The starting design is a nanobody directed at an SCP2 domain-containing protein from Bacillaceae. All structures and changes in binding described here come from computation, and none has been checked by measurement.

Target sequence: MEIKEWVGQAKNLFIKKEYLQIILPIEEKIVEFNGINEKLFVRFSKKAPFIEVIDRSIPQLRVNFTKDGWESLYSGSQRLSLLLKLKDASFDGNYRLLLLIETIFQYTSVESDKKLLENC

Starting nanobody: EVQLVESGGGVVQPGGSLRLSCAASGSTFGRIMMAWYRQAPGKQRELVALIFSAGLAASADSVKGRFTISRVNAKDTVYLQMNSLRPEDTALYYCYMLRKLRGTEYDYWGQGTLVTVSS

Predicted complex (target, then binder):
């Protein structure tokens, strides 16, 4: 269970589904992910390669996960919005980027869509 | 079964405005995105705007700043506010819904509503 693996899935999503590129930021934005054995900085942009892990940089959004929070989000058993409400995740920064992250998880989820919908 | 019904199309002068509506009926399970597409005569269908169930919305570059997709008070209806209309916006506008159930995508299309922008 690694954030790097999810980043790879997210990158492939935007390559396969070109229409989704419309939701990526025009100016590059950086998200800091914390809580899965390491800290990662990920760049998001409409310009290829769309999504990539980069060296430490100034982020516009920081997102923090408990171990259980990350596992449930990655598996698709819980939504990011619910994890935030339950304090199994937290964030600081740009809310539109937070929505982008949640939207990507909706697409990459491998768990039952029924569980995901129940948390709406 | 999901049904999409568009309304609000019509004839308008350049620079005018229209608001399209799309009412969705049927199951909300797996609904992750709704969108507006358009198709002008002799052209391929193109994405105009989309909105996700989480609330993230965006418009295509060709209409950015002029067209806005929204959802107001109910998740069963989406709108497309079209401002500063141009003759090239003349097209049949389709409502679209994407459902994703257990990794499988299901597409739903409305019948379309015609928008004509002419002097």
């Amino acid at each position: 269970m690694e954030i790097k693996e999810w980043v790879g899935q997210a990158k492939n999503l935007f390559i396969k589904k070109e229409y989704l590129q419309i939701i990526l930021p025009i100016e590059e934005k950086i998200v800091e992910f914390n809580g899965i054995n390491e800290k990662l900085f990920v760049r998001f942009s409409k310009k290829a390669p769309f999504i990539e892990v980069i060296d430490r940089s100034i982020p516009q959004l920081r997102v923090n996960f408990t171990k259980d929070g990350w596992e449930s989000l990655y598996s698709g058993s819980q939504r990011l919005s619910l994890l935030l409400k339950l304090k199994d995740a937290s964030f600081d920064g740009n809310y539109r980027l937070l929505l982008l992250i949640e939207t990507i998880f909706q697409y990459t989820s491998v768990e039952s869509d029924k569980k995901l919908l129940e948390n709406c | 079964e999901v049904q999409l019904v568009e309304s609000g199309g019509g004839v308008v002068q350049p620079g005018g405005s229209l608001r399209l509506s799309c009412a969705a009926s049927g199951s909300t399970f797996g609904r992750i995105m709704m969108a507006w597409y358009r198709q002008a005569p002799g052209k391929q269908r193109e994405l105009v705007a989309l909105i996700f169930s989480a609330g993230l919305a965006a418009s295509a570059d060709s209409v950015k700043g002029r067209f806005t997709i929204s959802r107001v008070n109910a998740k069963d209806t989406v709108y497309l506010q079209m401002n500063s209309l141009r003759p090239e916006d003349t097209a049949l506008y389709y409502c679209y819904m994407l459902r994703k159930l257990r990794g499988t995508e299901y597409d739903y299309w409305g019948q379309g509503t015609l928008v004509t922008v002419s002097s």

Numbering runs sequentially along each chain, not by an antibody scheme.

The nanobody sits on a largely helical patch. From CDR2, F52 lies against the target's L20, I23, T103 and Y107, while L56 contacts I23, R96, L99 and L100. The binder's L47, L50 and A58 cover target I22, and M33 meets target Y19. Binder I32 and L98 both rest on target Y107. Among the polar links, binder S53 hydrogen-bonds to Q106, K100 bonds to the backbone of Y107, and E105 forms a salt bridge with K17.

## Trial 1: positions 29 and 56

Checked in silico, F29->L + L56->N looks like a downgrade from the starting design. N56 hydrogen-bonds to target T103, but keeps only L99 of leucine's four packing partners. The backbone bond between binder A57 and target R96 also disappears, and residue 29 moves from target L117 to D113 and L116. A small amide probably covers this greasy patch poorly, though either replacement could contribute.

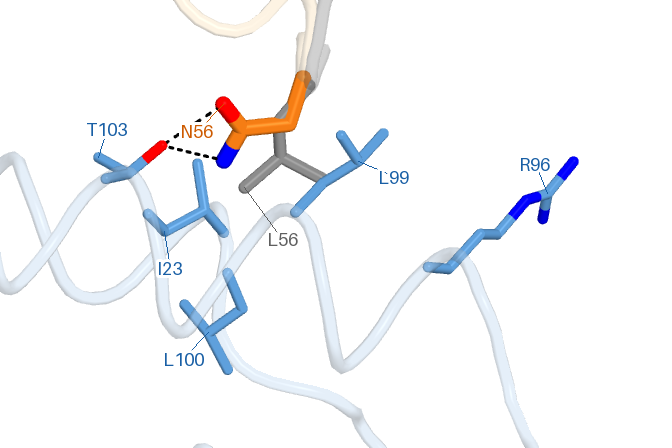
L56->N beside target I23, R96, L99, L100 and T103, with the old side chain gray, the new one orange and target residues blue. In every panel, a dashed line is a polar contact in that particular model; the text counts only contacts that most of the models share.

## Trial 2: positions 53, 56 and 103

The predicted outcome of S53->D + L56->D + G103->R is a large loss. The complex has no reliable placement, so there are no new contacts to read. Aspartate at 56 would put a charge among the target's I23, L99 and L100, which is a plausible cost, but the three replacements cannot be separated.

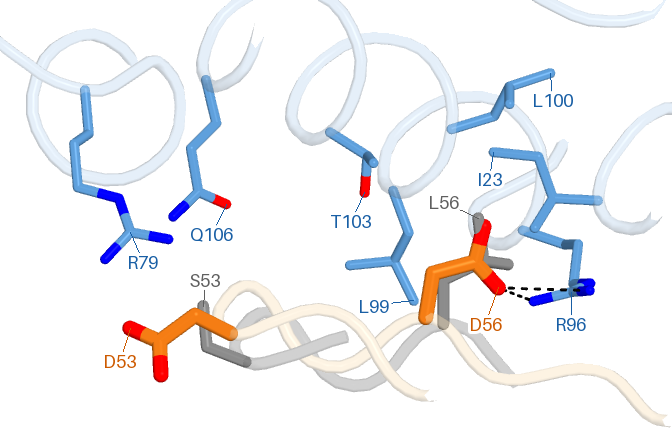
L56->D and S53->D with target I23, R96, L99, L100 and Q106.

## Trial 3: positions 58 and 59

Computed against the best design so far, A58->Y + S59->Y is strongly negative for binding. Again the model cannot settle on an arrangement. Beforehand, A58 sits against target I22 and I23, and S59 just grazes I22. Two aromatic rings may need more room than this spot offers.

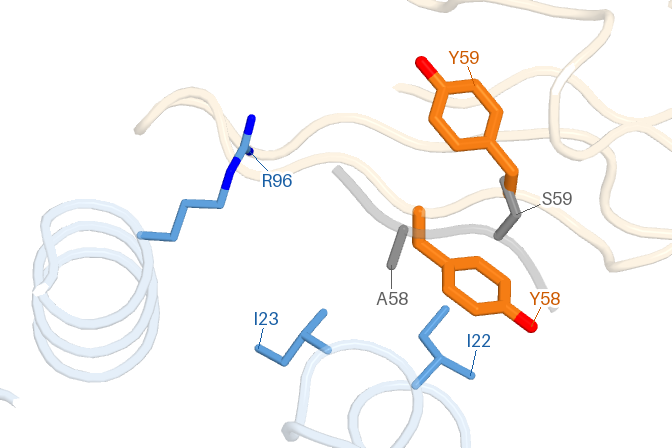
A58->Y and S59->Y with target I22, I23 and R96.

## Trial 4: positions 29 and 56

With F29->W + L56->Y in place, the binder is predicted to roughly match the best design so far. Y56 keeps all of leucine's partners, adds target T103 and hydrogen-bonds to the backbone of I23. W29 moves to target K114, and binder E105 gains a bond to Y107, while A54 leaves target E102. Position 56 seems to accept a ring that preserves nonpolar coverage, but the pair brings no net gain and the starting design stays.

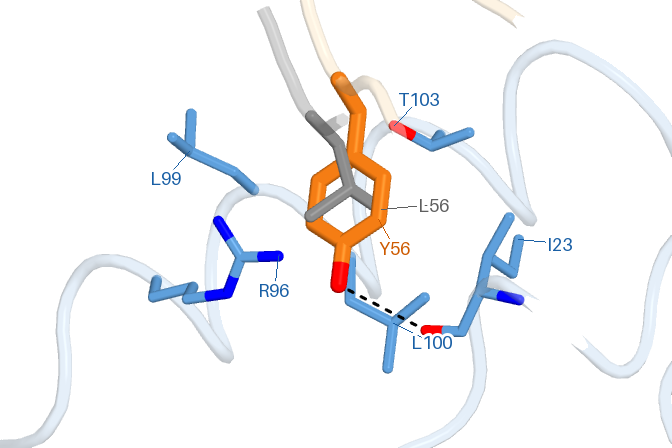
L56->Y with target I23, R96, L99, L100 and T103.

## Trial 5: position 32

After I32->D, the modelled binder holds the target more loosely than the best design so far. Isoleucine leans on target Y107, whereas aspartate finds no lasting partner, and binder A54 loses target E102 as well. This single replacement suggests that the tyrosine favors a hydrophobic neighbor over a short, charged one that prefers water.

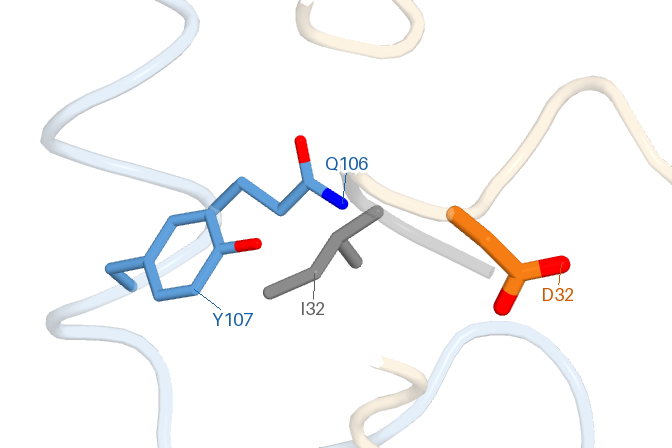
I32->D with target Q106 and Y107.

## Trial 6: positions 32 and 98

After I32->L + L98->I, the binder is predicted to bind more tightly. L32 keeps target Y107 and also reaches Q106, while I98 only brushes Y19 and Y107, a lighter contact than L98 made. Leucine branches farther from the backbone than isoleucine, which may suit position 32, although neither replacement is tested alone. Both are carried forward.

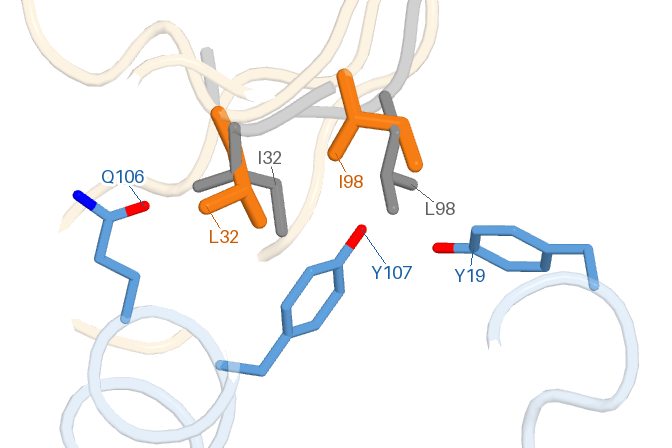
I32->L and L98->I with target Y19, Q106 and Y107.

## Trial 7: positions 32 and 52

In silico, L32->T + F52->M looks like a major downgrade. T32 no longer holds target Q106 or Y107. M52 retains target L20, T103 and Y107 but lets go of I23, and binder A54 comes off E102. Threonine's lack of contact echoes aspartate at 32, so a short polar residue there is a reasonable suspect, with methionine's share unknown.

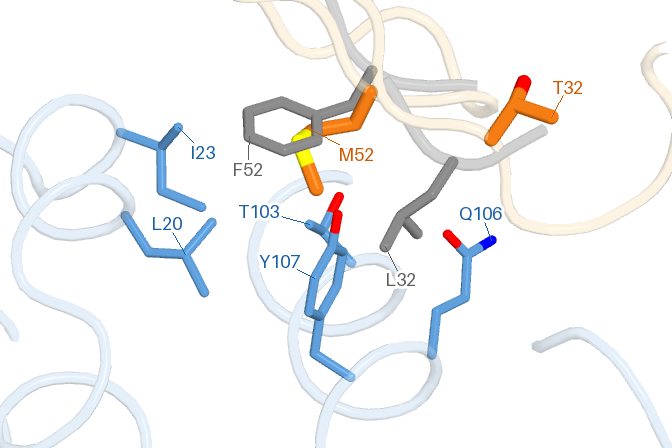
F52->M and L32->T with target L20, I23, T103, Q106 and Y107.

## Trial 8: position 100

For predicted engagement of the target, K100->H is a loss. In the best design so far, this lysine bonds to the backbone of target Y107, lies along V110 and E111, and forms a salt bridge with E111. Histidine manages only a glancing contact with Q106. Being shorter and mostly uncharged, it probably cannot supply the reach and positive tip that this site uses.

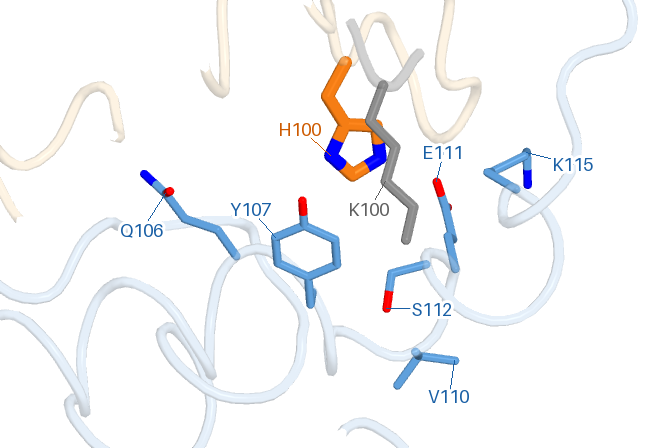
K100->H with target Q106, Y107, V110 and E111.

## Trial 9: positions 52 and 103

The computed outcome of F52->D + G103->E is negative for binding. D52 exchanges phenylalanine's broad packing for a hydrogen bond to target T103, and E103 skims S112 and D113. The binder shifts, with M33 leaving target Y19 for L20, T103 and Y107, and L32 losing Q106. Charge in a nonpolar hollow, or an acid near target D113, could each be costly.

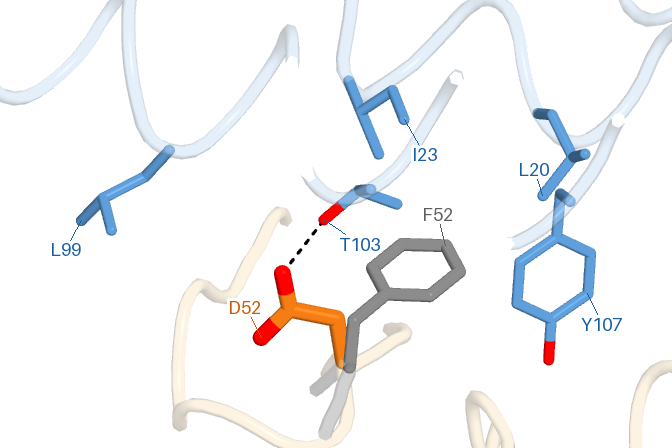
F52->D with target L20, I23, T103 and Y107.

## Trial 10: positions 98, 104 and 105

With I98->V + T104->V + E105->L, the binder is predicted to outperform the best design so far. E105 had a salt bridge to target K17 but also sat near the like-charged E111. L105 gives up both and settles against target Y107. Binder L50 gains Y19, and K100 gains a hydrogen bond to S109.

V98 remains a light contact, and position 104 stays off the target. Trading mixed electrostatics for hydrophobic packing at 105 is an appealing explanation, but it is not isolated. All three replacements are carried forward.

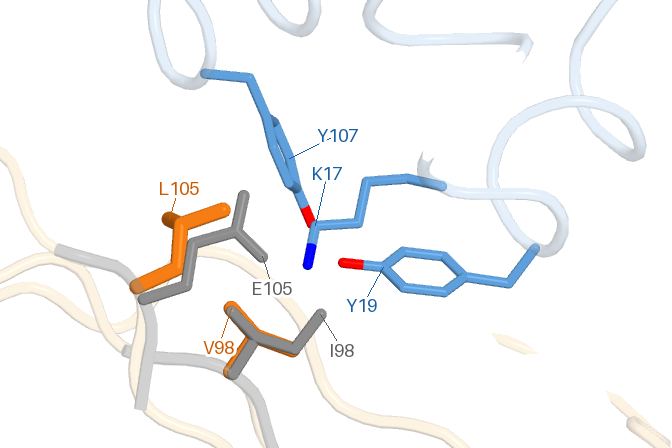
E105->L and I98->V with target K17, Y19 and Y107, the old binder laid onto the new pose.

## Trial 11: positions 59 and 103

After S59->M + G103->F, the modelled grip is much looser. M59 makes as little contact with target I22 as serine did. F103 reaches target D113, but the binder shifts and loses three links: its L50 to Y19, its S53 to Q106, and its K100 to the Y107 backbone. Glycine may allow a CDR3 shape that larger residues disturb, though it is never replaced alone.

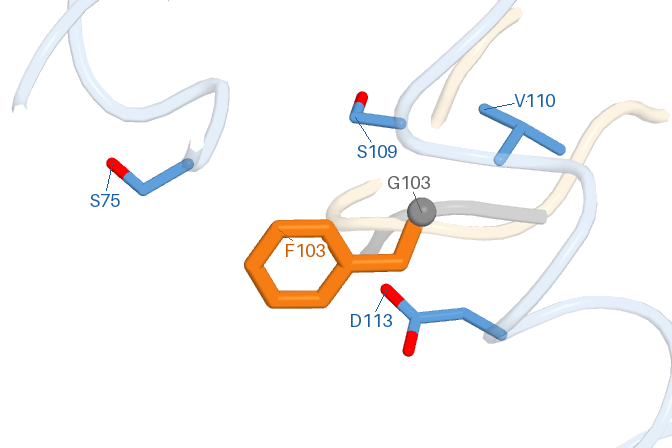
G103->F with target S109, V110 and D113, the old binder laid onto the new pose.

## Trial 12: positions 32 and 33

After L32->I + M33->I, the binder is expected to bind far more weakly. Back at isoleucine, position 32 keeps target Y107 but loses Q106. I33 touches both Y19 and Y107, while binder L50 loses Y19. Two adjacent beta-branched residues may fit less well here, but these modest contact changes do not explain the size of the drop.

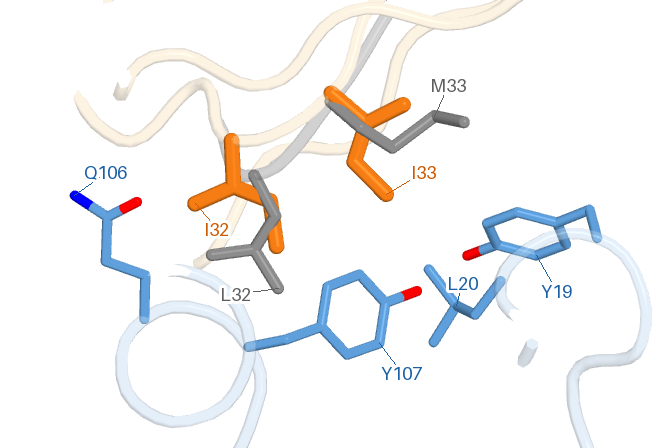
M33->I and L32->I with target Y19, L20, Q106 and Y107.

## Trial 13: position 52

Checked in silico, F52->A looks like an upgrade. Alanine keeps only target T103, giving up L20, I23 and Y107, and binder S53 loses its bond to Q106. Elsewhere, binder A58 gains I23 and R102 gains a backbone bond to target D113.

The contacts at 52 alone do not explain this. Perhaps removing the ring lets the surrounding loops settle better. That would fit the earlier variants, since methionine is still bulky and aspartate is charged, though both came with other replacements. A52 is carried forward.

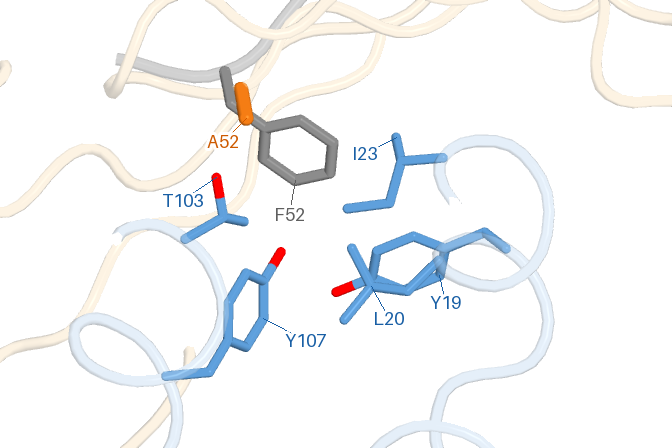
F52->A with target L20, I23, T103 and Y107.

## Trial 14: positions 50, 53 and 102

The predicted result of L50->P + S53->T + R102->Y is a steep loss. P50 still touches target Y19 and I22, and T53 stays marginal. Y102 moves to target L116, abandoning arginine's packing and backbone bond at D113, and binder L56 loses target L99. The lost D113 anchor may matter, as may putting proline into a strand, where it removes a backbone hydrogen-bond donor.

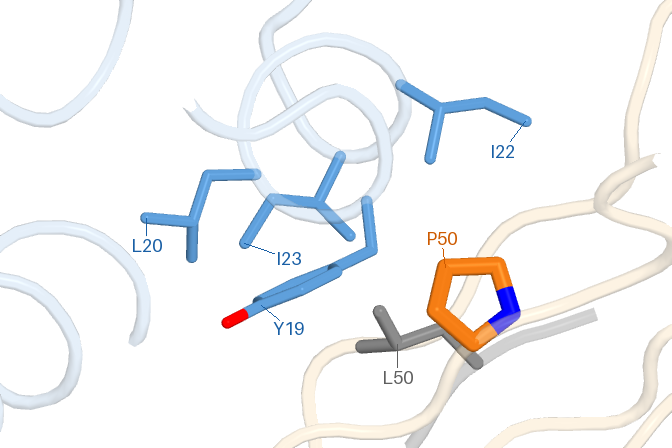
L50->P with target Y19, L20, I22 and I23.

## Trial 15: positions 29, 50 and 53

Computed against the best design so far, F29->W + L50->Y + S53->R is sharply negative. Y50 leaves target Y19, contacts I22 and I23, and hydrogen-bonds to R96. R53 lies against target Q106, while W29 loses phenylalanine's contact with D113. The binder shifts, pulling M33 and L47 off target Y19 and A58 off I22. Extra bulk may be displacing it, with no single replacement clearly responsible.

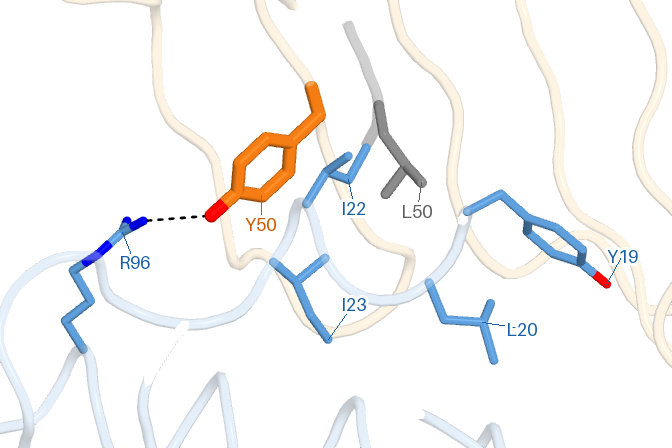
L50->Y with target Y19, I22, I23 and R96.

## Trial 16: positions 32, 54 and 102

With L32->F + A54->F + R102->K, the binder is predicted to fall far short of the best design so far. F32 keeps leucine's partners and F54 adds target R79, but K102 loses D113 despite retaining a positive charge. The pose shifts, binder A52 leaves target T103, and K100 loses its bonds to the backbone of Y107 and S109. Binder S53 regains Q106, which apparently cannot offset the weakened CDR3 anchoring.

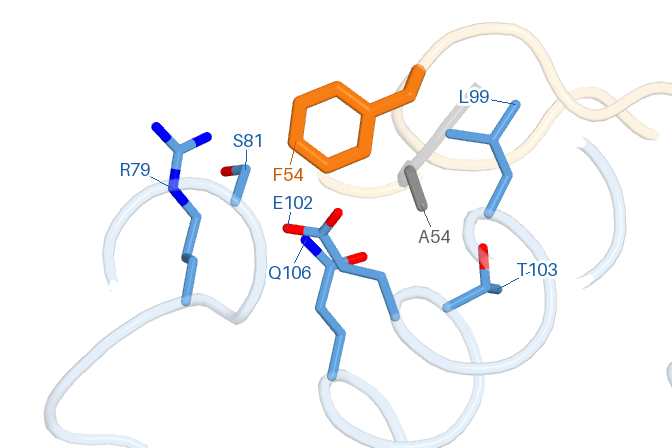
A54->F with target R79, E102, T103 and Q106.

## What this target wants

The overall best design comes from trial 13 and carries I32->L + F52->A + L98->V + T104->V + E105->L. It is predicted to bind far better than the start, with a confidently modelled interface.

Final nanobody: EVQLVESGGGVVQPGGSLRLSCAASGSTFGRLMMAWYRQAPGKQRELVALIASAGLAASADSVKGRFTISRVNAKDTVYLQMNSLRPEDTALYYCYMVRKLRGVLYDYWGQGTLVTVSS

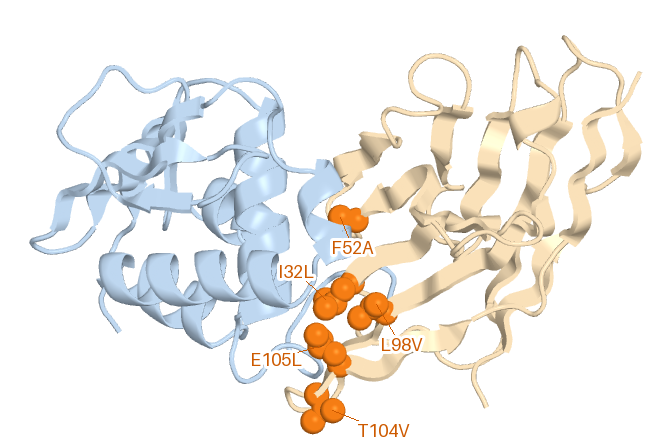
The whole final complex, with the target pale blue, the binder pale orange and side chains that differ from the start as orange spheres.

The predictions favor nonpolar coverage of the target's helices. The binder's M33, L47, L50 and A58 cover target Y19, I22 and I23. Binder position 56 suits leucine, and apparently tolerates tyrosine, against I23, R96, L99 and L100. Leucines at binder positions 32 and 105 meet target Y107, while position 52 does best as alanine despite making fewer contacts.

On the polar side, the predictions favor keeping the binder's K100 for its hydrogen bonds to target Q106 through S109, and R102 for its hold on D113.

They argue against short polar residues at binder positions 32 and 56, and against histidine at 100. With less certainty, because the replacements came in groups, they also disfavor proline at 50 and added bulk at 50, 54, 58, 59 and 103. A new local contact is a poor bargain in these models when it comes with a shifted binder and lost anchors elsewhere.